# Changing an antibody Fv against prefoldin subunit 4

Target, prefoldin subunit 4 from Sphaeropleales: MASAGSSKVSVTWEDQQNINKFSNLYSRLGDIEQQLKEQKKLLDNLDDASAELMLADDDEPVRMRVGECFWGIDKTAAEEKLEALTEEAQQHYRQLEQQMADGQQQLGELRTQLYARLGDSINLDTPYTESK

Starting Fv and first template, numbered sequentially along VH and along VL: VH: EVQLQESGPSLVKPSQTLSLTCSVTGDSVSRYRRSWIRKFPGNKLEYMGYIDYSGNTYYHPSLKSRISITRDTSKNQYYLQLNSVTTEDTATYYCASGFIRVWGAGTTVTVSS VL: DIVLTQSPATLSVTPGDSVSLSCRASQSVWSNLHWYQQKSHESPRLLIKYAKYSMSGIPSRFSGSGSGTDFTLSINSVETEDFGMYFCQQRVDPLKTFGGGTKLEIK

Computed backbone of the complex, before any changes:
């Protein structure tokens, strides 16, 4: 669509609000991505701990960390605690994945809207929040 | 050694409530997670939910409006209640413990007029 | 939700054959995949925990492998007592989903 020039070059208050929304969302998705990495590492560690537990003797007390303390507990109780921790970490991981997917969809919609309005006047390859 | 035994009716009419008891021996009912699992005709297994050592519950989302899992530590038992049953709830019901190391023998419940 | 797809649905064999049963997860379950056997008129029995760790008392002809999304239960030299249903289960989330099962039957 050919623009008359002045209205396509001018950034309105509404355009500035959408740029701000884009920048804030981009930053939030970066935070979610970092949390996903942390949760995946936690799940990797829980999987490794579960494998190590399989090698322990059935009758041998298992040392398990609870807060700042280590406790000797039976192998079955340790398995249940690791299972509960894995379930919690997996639920959190799935919640973050959903938030990431939702946010990426919103970001794509905002990008499309902003380029439709401001095409030659804006560059969304580098988010505006990085200039601050 | 831990043993689990299901008890309850073998026949329930549609729209009624199915109530099952799991009696636990050799262990305290509150020591580990206690689960209910069912096997449908056609050999499909469904994990229905659990009650944990603190009394917190988890229920399969398809059942969450109809299911209740409770326990009574003085009787060393835990329970399944499934409301508003239909013929599709016909199954063999198992109680199970821990990392599913111990299963009850199962009790077959038929939902029929 | 995590879906577990077992294949084949039915496996017909002669005692002495070696077989492999497949379980595929729709998303990673790490190594948190477990195998059960259920013979006629019995409760299910846990065979393998965490993809590859055999339970006490399970014959050495049973073994498991895999991680992530693709898992295999192998039975070397099937015996007559091995016929029945085999289920995989994920336990990484509270749904504790079972696969649809593989029936191992005599040819």
């Amino acid at each position: 669509m050919a623009s008359a020039g002045s209205s396509k070059v001018s950034v309105t208050w509404e355009d500035q609000q959408n740029i701000n929304k884009f920048s804030n969302l981009y930053s939030r998705l970066g935070d979610i991505e970092q949390q996903l990495k942390e949760q995946k590492k936690l799940l990797d560690n829980l999987d490794d701990a579960s494998a190590e537990l399989m090698l322990a003797d059935d009758d041998e007390p298992v040392r398990m960390r609870v807060g700042e303390c280590f406790w000797g507990i039976d192998k079955t109780a340790a398995e249940e605690k690791l299972e509960a921790l894995t379930e919690e970490a997996q639920q959190h991981y799935r919640q973050l994945e959903q938030q990431m997917a939702d946010g990426q969809q919103q970001l794509g919609e905002l990008r499309t809207q902003l380029y439709a309005r401001l095409g030659d006047s804006i560059n969304l390859d580098t988010p505006y929040t990085e200039s601050k | 050694e831990v043993q689990l035994q299901e008890s309850g009716p073998s026949l329930v009419k549609p729209s009624q409530t199915l109530s099952l008891t799991c009696s636990v021996t050799g262990d305290s009912v509150s020591r580990y997670r206690r689960s209910w699992i069912r096997k449908f005709p056609g050999n499909k297994l469904e994990y229905m939910g659990y009650i944990d050592y603190s009394g917190n519950t988890y229920y399969h989302p398809s059942l969450k409006s109809r299911i209740s899992i409770t326990r009574d530590t003085s009787k060393n038992q835990y329970y399944l209640q499934l409301n508003s049953v239909t013929t599709e709830d016909t199954a063999t019901y198992y109680c199970a413990s821990g990392f599913i190391r111990v299963w009850g023998a199962g009790t077959t419940v038929t939902v029929s007029s | 939700d995590i879906v577990l797809t077992q294949s084949p649905a039915t496996l017909s064999v002669t005692p002495g054959d070696s077989v492999s049963l497949s379980c595929r997860a729709s998303q990673s379950v790490w190594s948190n995949l477990h195998w059960y056997q259920q013979k006629s008129h019995e409760s299910p029995r846990l065979l393998i925990k965490y993809a590859k760790y055999s339970m006490s008392g399970i014959p050495s002809r049973f073994s498991g492998s895999g991680s992530g999304t693709d898992f295999t239960l192998s039975i070397n030299s099937v015996e007559t007592e091995d016929f029945g249903m085999y289920f995989c289960q994920q336990r990484v989330d509270p749904l504790k989903t079972f696969g649809g099962g593989t029936k191992l039957e005599i040819k």

All structures and effects here are computed by a prediction model, not measured, and real binding may differ.

## 1. VH Y32S

What happens when serine replaces this tyrosine in CDR-H1?

Prediction: The mutant is less likely to bind, by the model. VH Y32 hydrogen bonds to target D74 and lies against T76 and E80, whereas serine keeps only a link to E80, now a hydrogen bond. VL Y53 also loses touch with target A51. The small side chain probably cannot replace the ring's reach and surface, and the template keeps tyrosine.

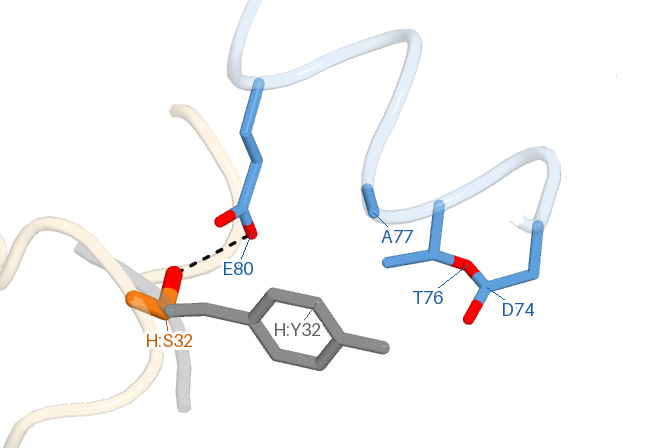
VH Y32S beside target D74, T76, A77 and E80, with the old side chain gray, the new one orange and target residues blue. Each close-up shows one of several predicted models, with close polar atoms joined by dashes; the text goes by what most predictions agree on, which may be fewer bonds.

## 2. VL R91L

Can leucine stand in for arginine in CDR-L3?

Prediction: Predicted binding is sharply reduced. In the template, VL R91 forms a salt bridge with target E83. Leucine has no charge to offer that glutamate, and the model finds no reliable placement for the mutant. This suggests that the charge pair helps anchor the complex, so arginine stays.

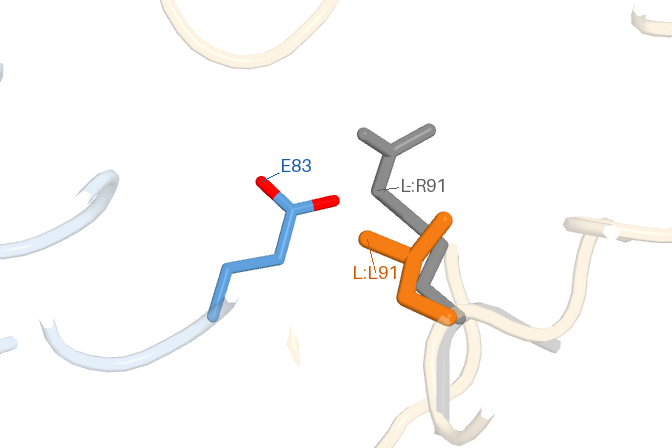
VL R91L with target E83.

## 3. VL N32D

What does swapping an amide for an acid do in CDR-L1?

Prediction: The change is predicted to be very harmful. VL N32 only grazes target D47 and T86, yet with aspartate the Fv has no dependable docked position. The shapes are nearly the same, so repulsion from target D47 is a plausible cause. The change is dropped.

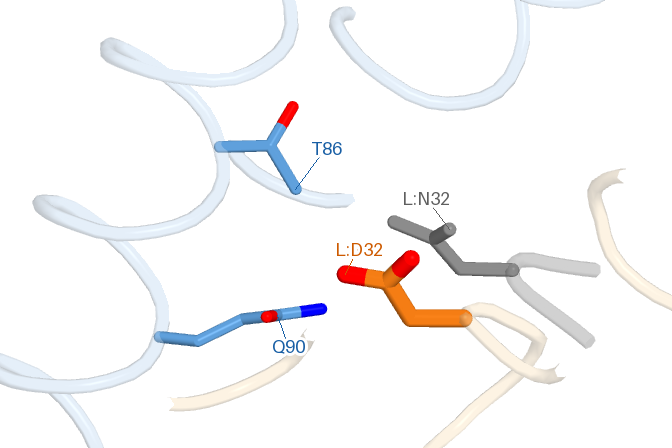
VL N32D near target T86 and Q90.

## 4. VH G98D and VL Y53E

How does the Fv fare with new acids in CDR-H3 and CDR-L2?

Prediction: Together they are predicted to destabilize the complex severely. VH G98 just reaches target E80, and VL Y53 rests on target A51 and M54. The mutant's binding geometry is too uncertain to read. Aspartate could crowd or repel E80, and glutamate is a poor partner for a nonpolar patch, but either change could be responsible. Neither is kept.

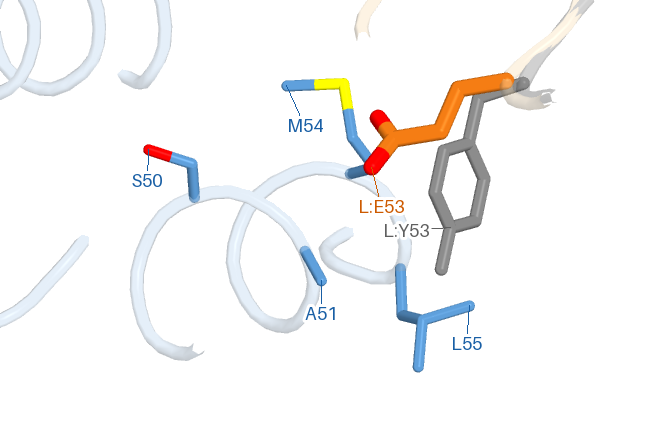
VL Y53E, laid onto the template's pose, with target S50, A51, M54 and L55.

## 5. VL Y50F and VL K96R

What follows from a pair of conservative changes in CDR-L2 and CDR-L3?

Prediction: By the model, this mutant is far less likely to bind. VL Y50 sits against target S50 and M54, while VL K96 makes salt bridges with target E83 and E87. The mutant keeps both ring and charge, yet cannot be placed with confidence. The missing hydroxyl or the bulkier arginine may matter, though the contacts do not say which. The template stands.

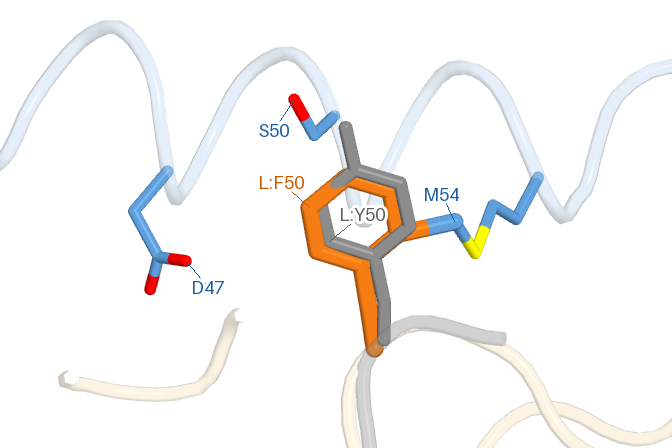
VL Y50F with target D47, S50 and M54.

## 6. VH F99L

How does leucine compare with phenylalanine in CDR-H3?

Prediction: The change is predicted to be helpful. VH F99 merely brushes target E79 and E83, while leucine settles against E79, E80 and E83. Its smaller, branched side chain may fit better along the carbon stems of these glutamates. Elsewhere, VL Y50 gains a hydrogen bond to target S50, VL Y53 leaves target A51, and VL K49 comes near the like charge of target K75. This mutant becomes the template.

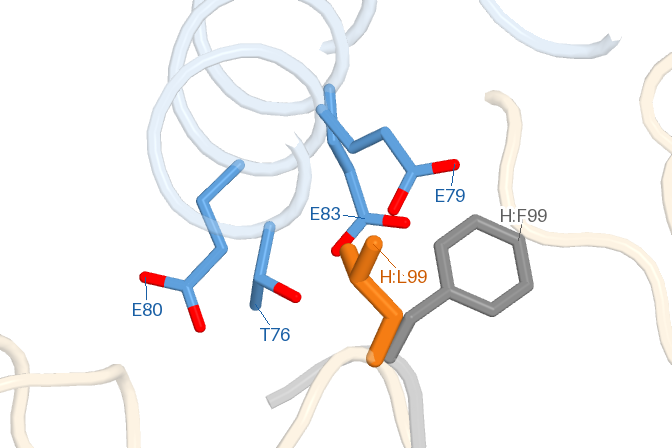
VH F99L among target T76, E79, E80 and E83.

## 7. VL N32R

What about a positive charge at this CDR-L1 position?

Prediction: Predicted binding is essentially unchanged. Where asparagine hardly meets the target, arginine forms a salt bridge with target D47, hydrogen bonds to S50, T86 and the L46 backbone, and leans on T86. VL Y50 loses its hydrogen bond to target S50, and VL K49 moves away from target K75. The cost of confining a long, charged side chain may offset the new contacts. The template keeps asparagine.

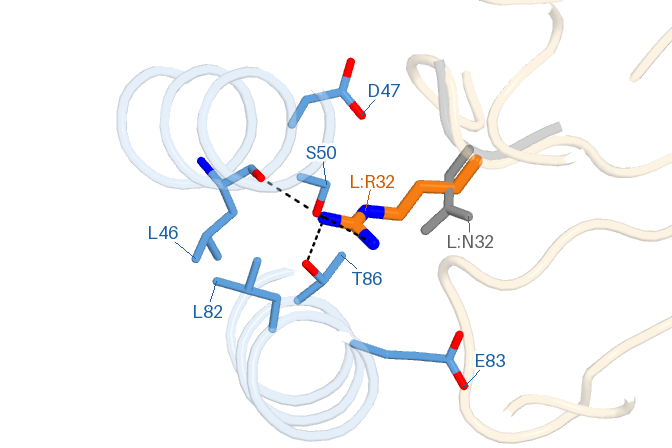
VL N32R with target L46, D47, S50, L82, E83 and T86.

## 8. VL V92S

What happens when this CDR-L3 valine becomes polar?

Prediction: The change is predicted to be harmless, with no clear gain. Valine lies against target Q90, whereas serine hydrogen bonds to Q90 and R94, also reaching R94 through its backbone. VL W30 gains packing with target Q90, Y93 and R94 but loses its hydrogen bond to D44 and its packing with D47. VH R33 gives up its salt bridge to target E83. Gains and losses appear to cancel, and valine stays.

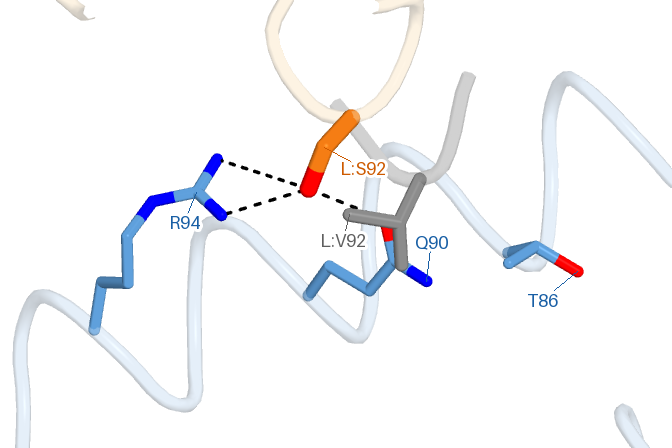
VL V92S beside target T86, Q90 and R94.

## 9. VL D93Y

How does an aromatic ring fare in place of this CDR-L3 aspartate?

Prediction: The mutant is much less likely to bind, by the model. VL D93 makes only glancing contact with target E87 and Q90. Tyrosine lies against target Q90 and Q91 and makes a backbone hydrogen bond to Q90, while VL Y50 loses its bond to target S50. These contacts do not explain so large a drop. The change is not carried forward.

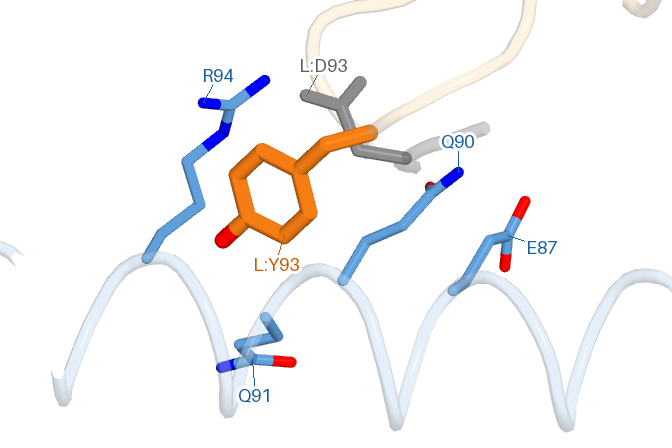
VL D93Y with target E87, Q90, Q91 and R94.

## 10. VL S28N and VL S31T

What is the effect of slightly enlarging two CDR-L1 serines?

Prediction: Predicted binding is reduced. VL position 28 has no lasting target contact with either side chain. VL T31 keeps serine's backbone and side-chain hydrogen bonds to target D47 and adds packing there. VL D93 gains contact with target Q90, and VL Y50 loses its hydrogen bond to target S50. Nothing here clearly accounts for the decline or singles out one change. Both serines remain.

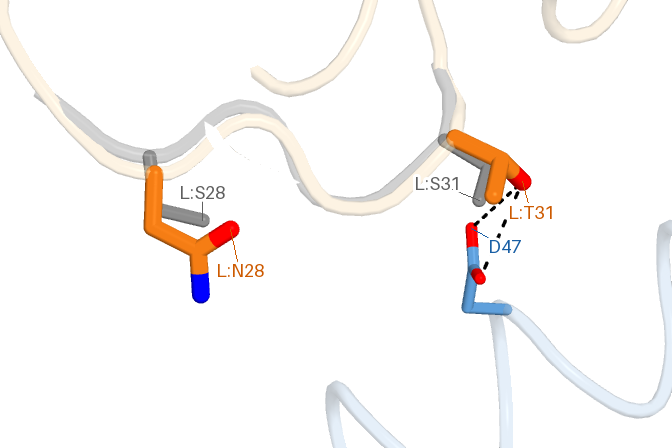
VL S31T and VL S28N with target D47.

## 11. VL Y50D

Can aspartate take over from tyrosine in CDR-L2?

Prediction: A large destabilization of the complex is predicted. In the template, VL Y50 hydrogen bonds to target S50 and covers S50 and M54. With aspartate, no trustworthy pose emerges. A short, charged side chain would probably leave the methionine uncovered and add negative charge to an already acidic face. Tyrosine is retained.

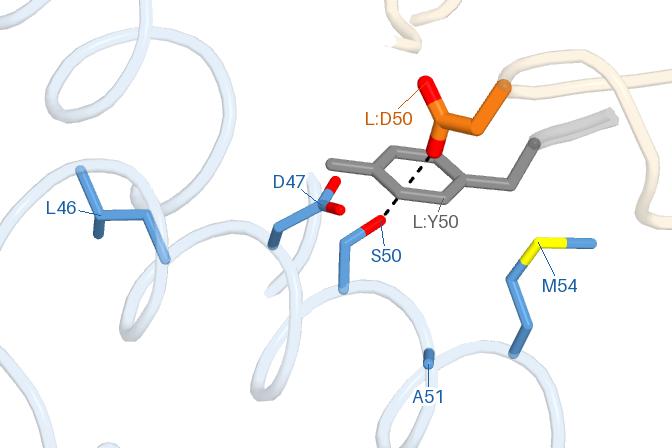
VL Y50D with target L46, D47, S50, A51 and M54.

## 12. VH R101D and VL P94K

What comes of reversing a charge in CDR-H3 while adding one in CDR-L3?

Prediction: Predicted binding is improved. VH R101 forms a salt bridge with target E79, whereas aspartate has no persistent target contact. VL P94 rests on target E87 and Q91; lysine keeps E87 and forms a salt bridge with E88.

Nearby, VH L99 trades target E83 for T76, VH R33 packs against target E80, VL Y53 regains target A51, and VL K49 draws away from target K75. The interface may be seated better overall, but neither change can take the credit alone. Both enter the template.

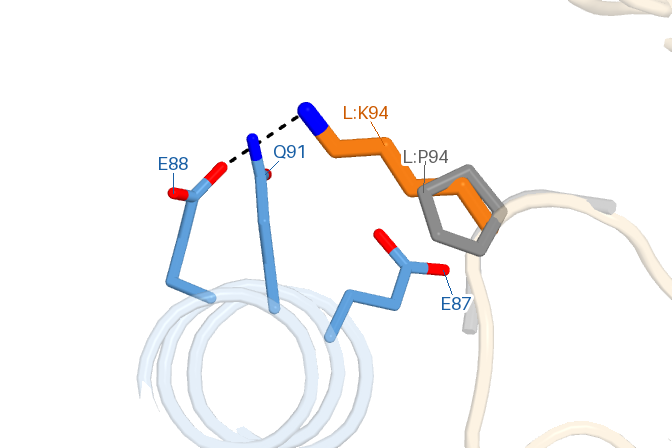
VL P94K with target E87, E88 and Q91.

## 13. VL W30R and VL N32Q

How does CDR-L1 respond to arginine and glutamine at these positions?

Prediction: The pair is predicted to be harmful. VL W30 lies across target L43, D44 and D47 and hydrogen bonds to D44. Arginine keeps L43 and D47, adding a salt bridge to D47 and a hydrogen bond to Q90, but lets go of D44. VL Q32, like asparagine, only skims target D47 and T86.

VL S31 loses its hydrogen bonds to target D47 and VL V92 leaves target T86, although VL Y50 gains contacts with target E79. The new salt bridge may be poor compensation for the ring and the serine's bonds. The template is unchanged.

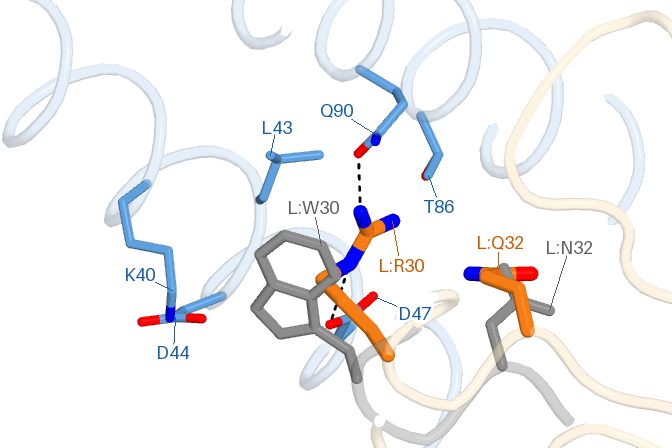
VL W30R and VL N32Q with target K40, L43, D44, D47, T86 and Q90.

## 14. VH R33H and VL K96V

What if these basic residues in CDR-H1 and CDR-L3 are both replaced?

Prediction: The model makes binding far less likely. VH R33 holds target E80 through packing and a backbone hydrogen bond, and forms a salt bridge with E87. VL K96 pairs with target E83 and E87. The mutant has no convincing bound arrangement, plausibly because valine and a mostly neutral histidine leave these acids without partners. The individual effects are unknown, and both changes are discarded.

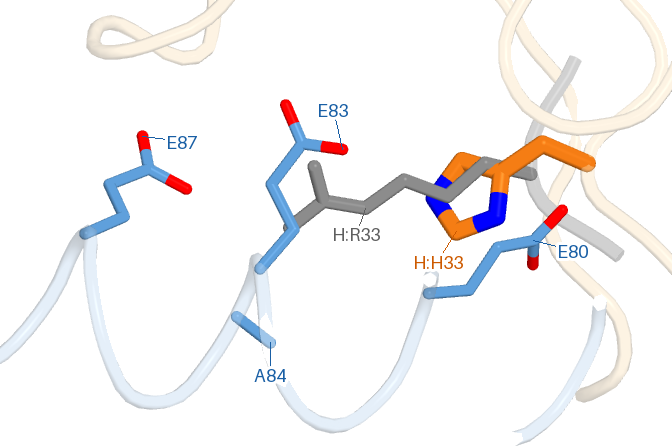
VH R33H with target E80, E83, A84 and E87.

## 15. VL W30D

What does aspartate do in place of the CDR-L1 tryptophan?

Prediction: It is predicted to destabilize the complex greatly. Aspartate finds a salt bridge with target K40, but sits close to the like charge of D44 and loses tryptophan's packing across L43, D44 and D47. VH R33 no longer packs against target E80, nor VL V92 against target T86. Lost surface and repulsion probably outweigh the new charge pair, so tryptophan stays.

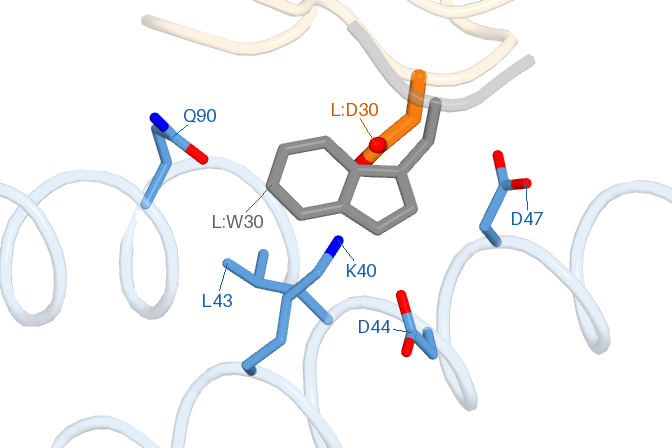
VL W30D with target K40, L43, D44, D47 and Q90.

## 16. VL N32Q and VL K94L

How does glutamine in CDR-L1 combine with leucine in CDR-L3?

Prediction: Predicted binding stays about level. VL Q32 reaches further than asparagine, hydrogen bonding to target D47 and resting on T86. VL L94 keeps lysine's contact with target E87 but loses the salt bridge to E88. VL Y50 gains contacts with target E79, while VL Y53 leaves target L55. Glutamine seems tolerated, which points toward VL W30R as the problem in mutant 13. Neither change is adopted.

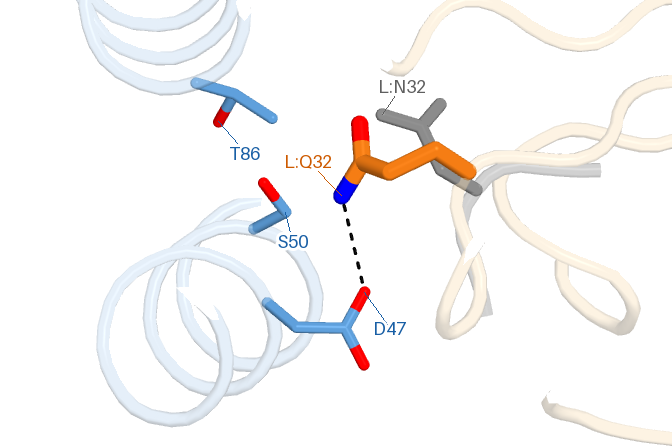
VL N32Q with target D47, S50 and T86.

## 17. VL K94L

What does this CDR-L3 leucine do on its own?

Prediction: It is predicted to be harmless. Leucine again lies against target E87 and gives up the E88 salt bridge, so that charge pair appears dispensable. The gain in mutant 12 may owe more to removing the proline, to VH R101D, or to both. The template keeps lysine.

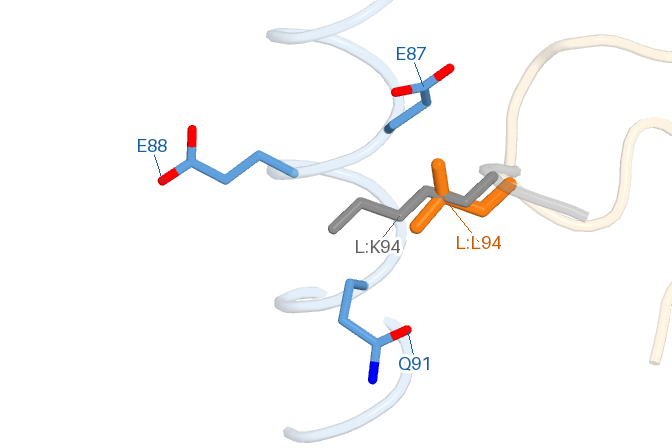
VL K94L beside target E87, E88 and Q91.

## The final template

The best design is mutant 12, carrying VH F99L, VH R101D and VL P94K. By the model it is far more likely to bind than the starting Fv, though confidence in its interface is only moderate.

Final sequence: VH: EVQLQESGPSLVKPSQTLSLTCSVTGDSVSRYRRSWIRKFPGNKLEYMGYIDYSGNTYYHPSLKSRISITRDTSKNQYYLQLNSVTTEDTATYYCASGLIDVWGAGTTVTVSS VL: DIVLTQSPATLSVTPGDSVSLSCRASQSVWSNLHWYQQKSHESPRLLIKYAKYSMSGIPSRFSGSGSGTDFTLSINSVETEDFGMYFCQQRVDKLKTFGGGTKLEIK

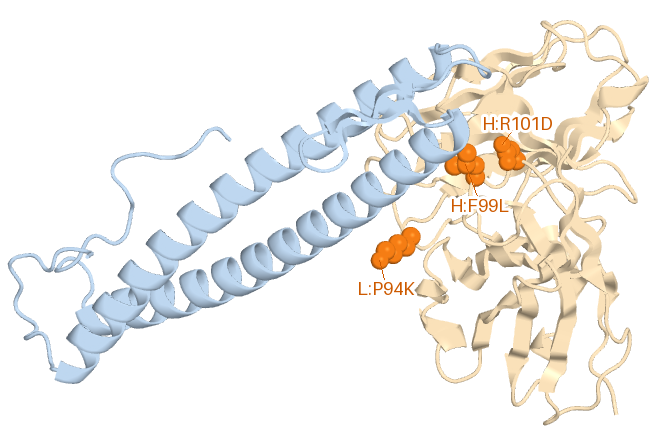
The whole final complex, with the target pale blue, the Fv pale orange and side chains that differ from the start as orange spheres.

## What this target wants

The site is mostly helical and strongly acidic. The predictions favor positive side chains facing target E83 and E87: arginine at VL 91 and, on the evidence of paired changes, arginine at VH 33 and lysine at VL 96.

They also favor broad aromatic surfaces, with VH Y32 against target D74, T76 and E80, VL W30 across target L43, D44 and D47, and VL Y50 over target S50 and M54. VL Y53 covers target A51, M54 and L55, but is never changed alone. At VH 99, leucine is preferred to phenylalanine beside target E79 and E80.

There is latitude at VL 32 (asparagine, glutamine or arginine), VL 92 (valine or serine) and VL 94 (lysine or leucine), where extra polar contacts bring no clear predicted gain. The predictions argue against aspartate at VL 30, 32 or 50, tyrosine at VL 93, and giving up the aromatic rings or the basic residues that face target E83 and E87.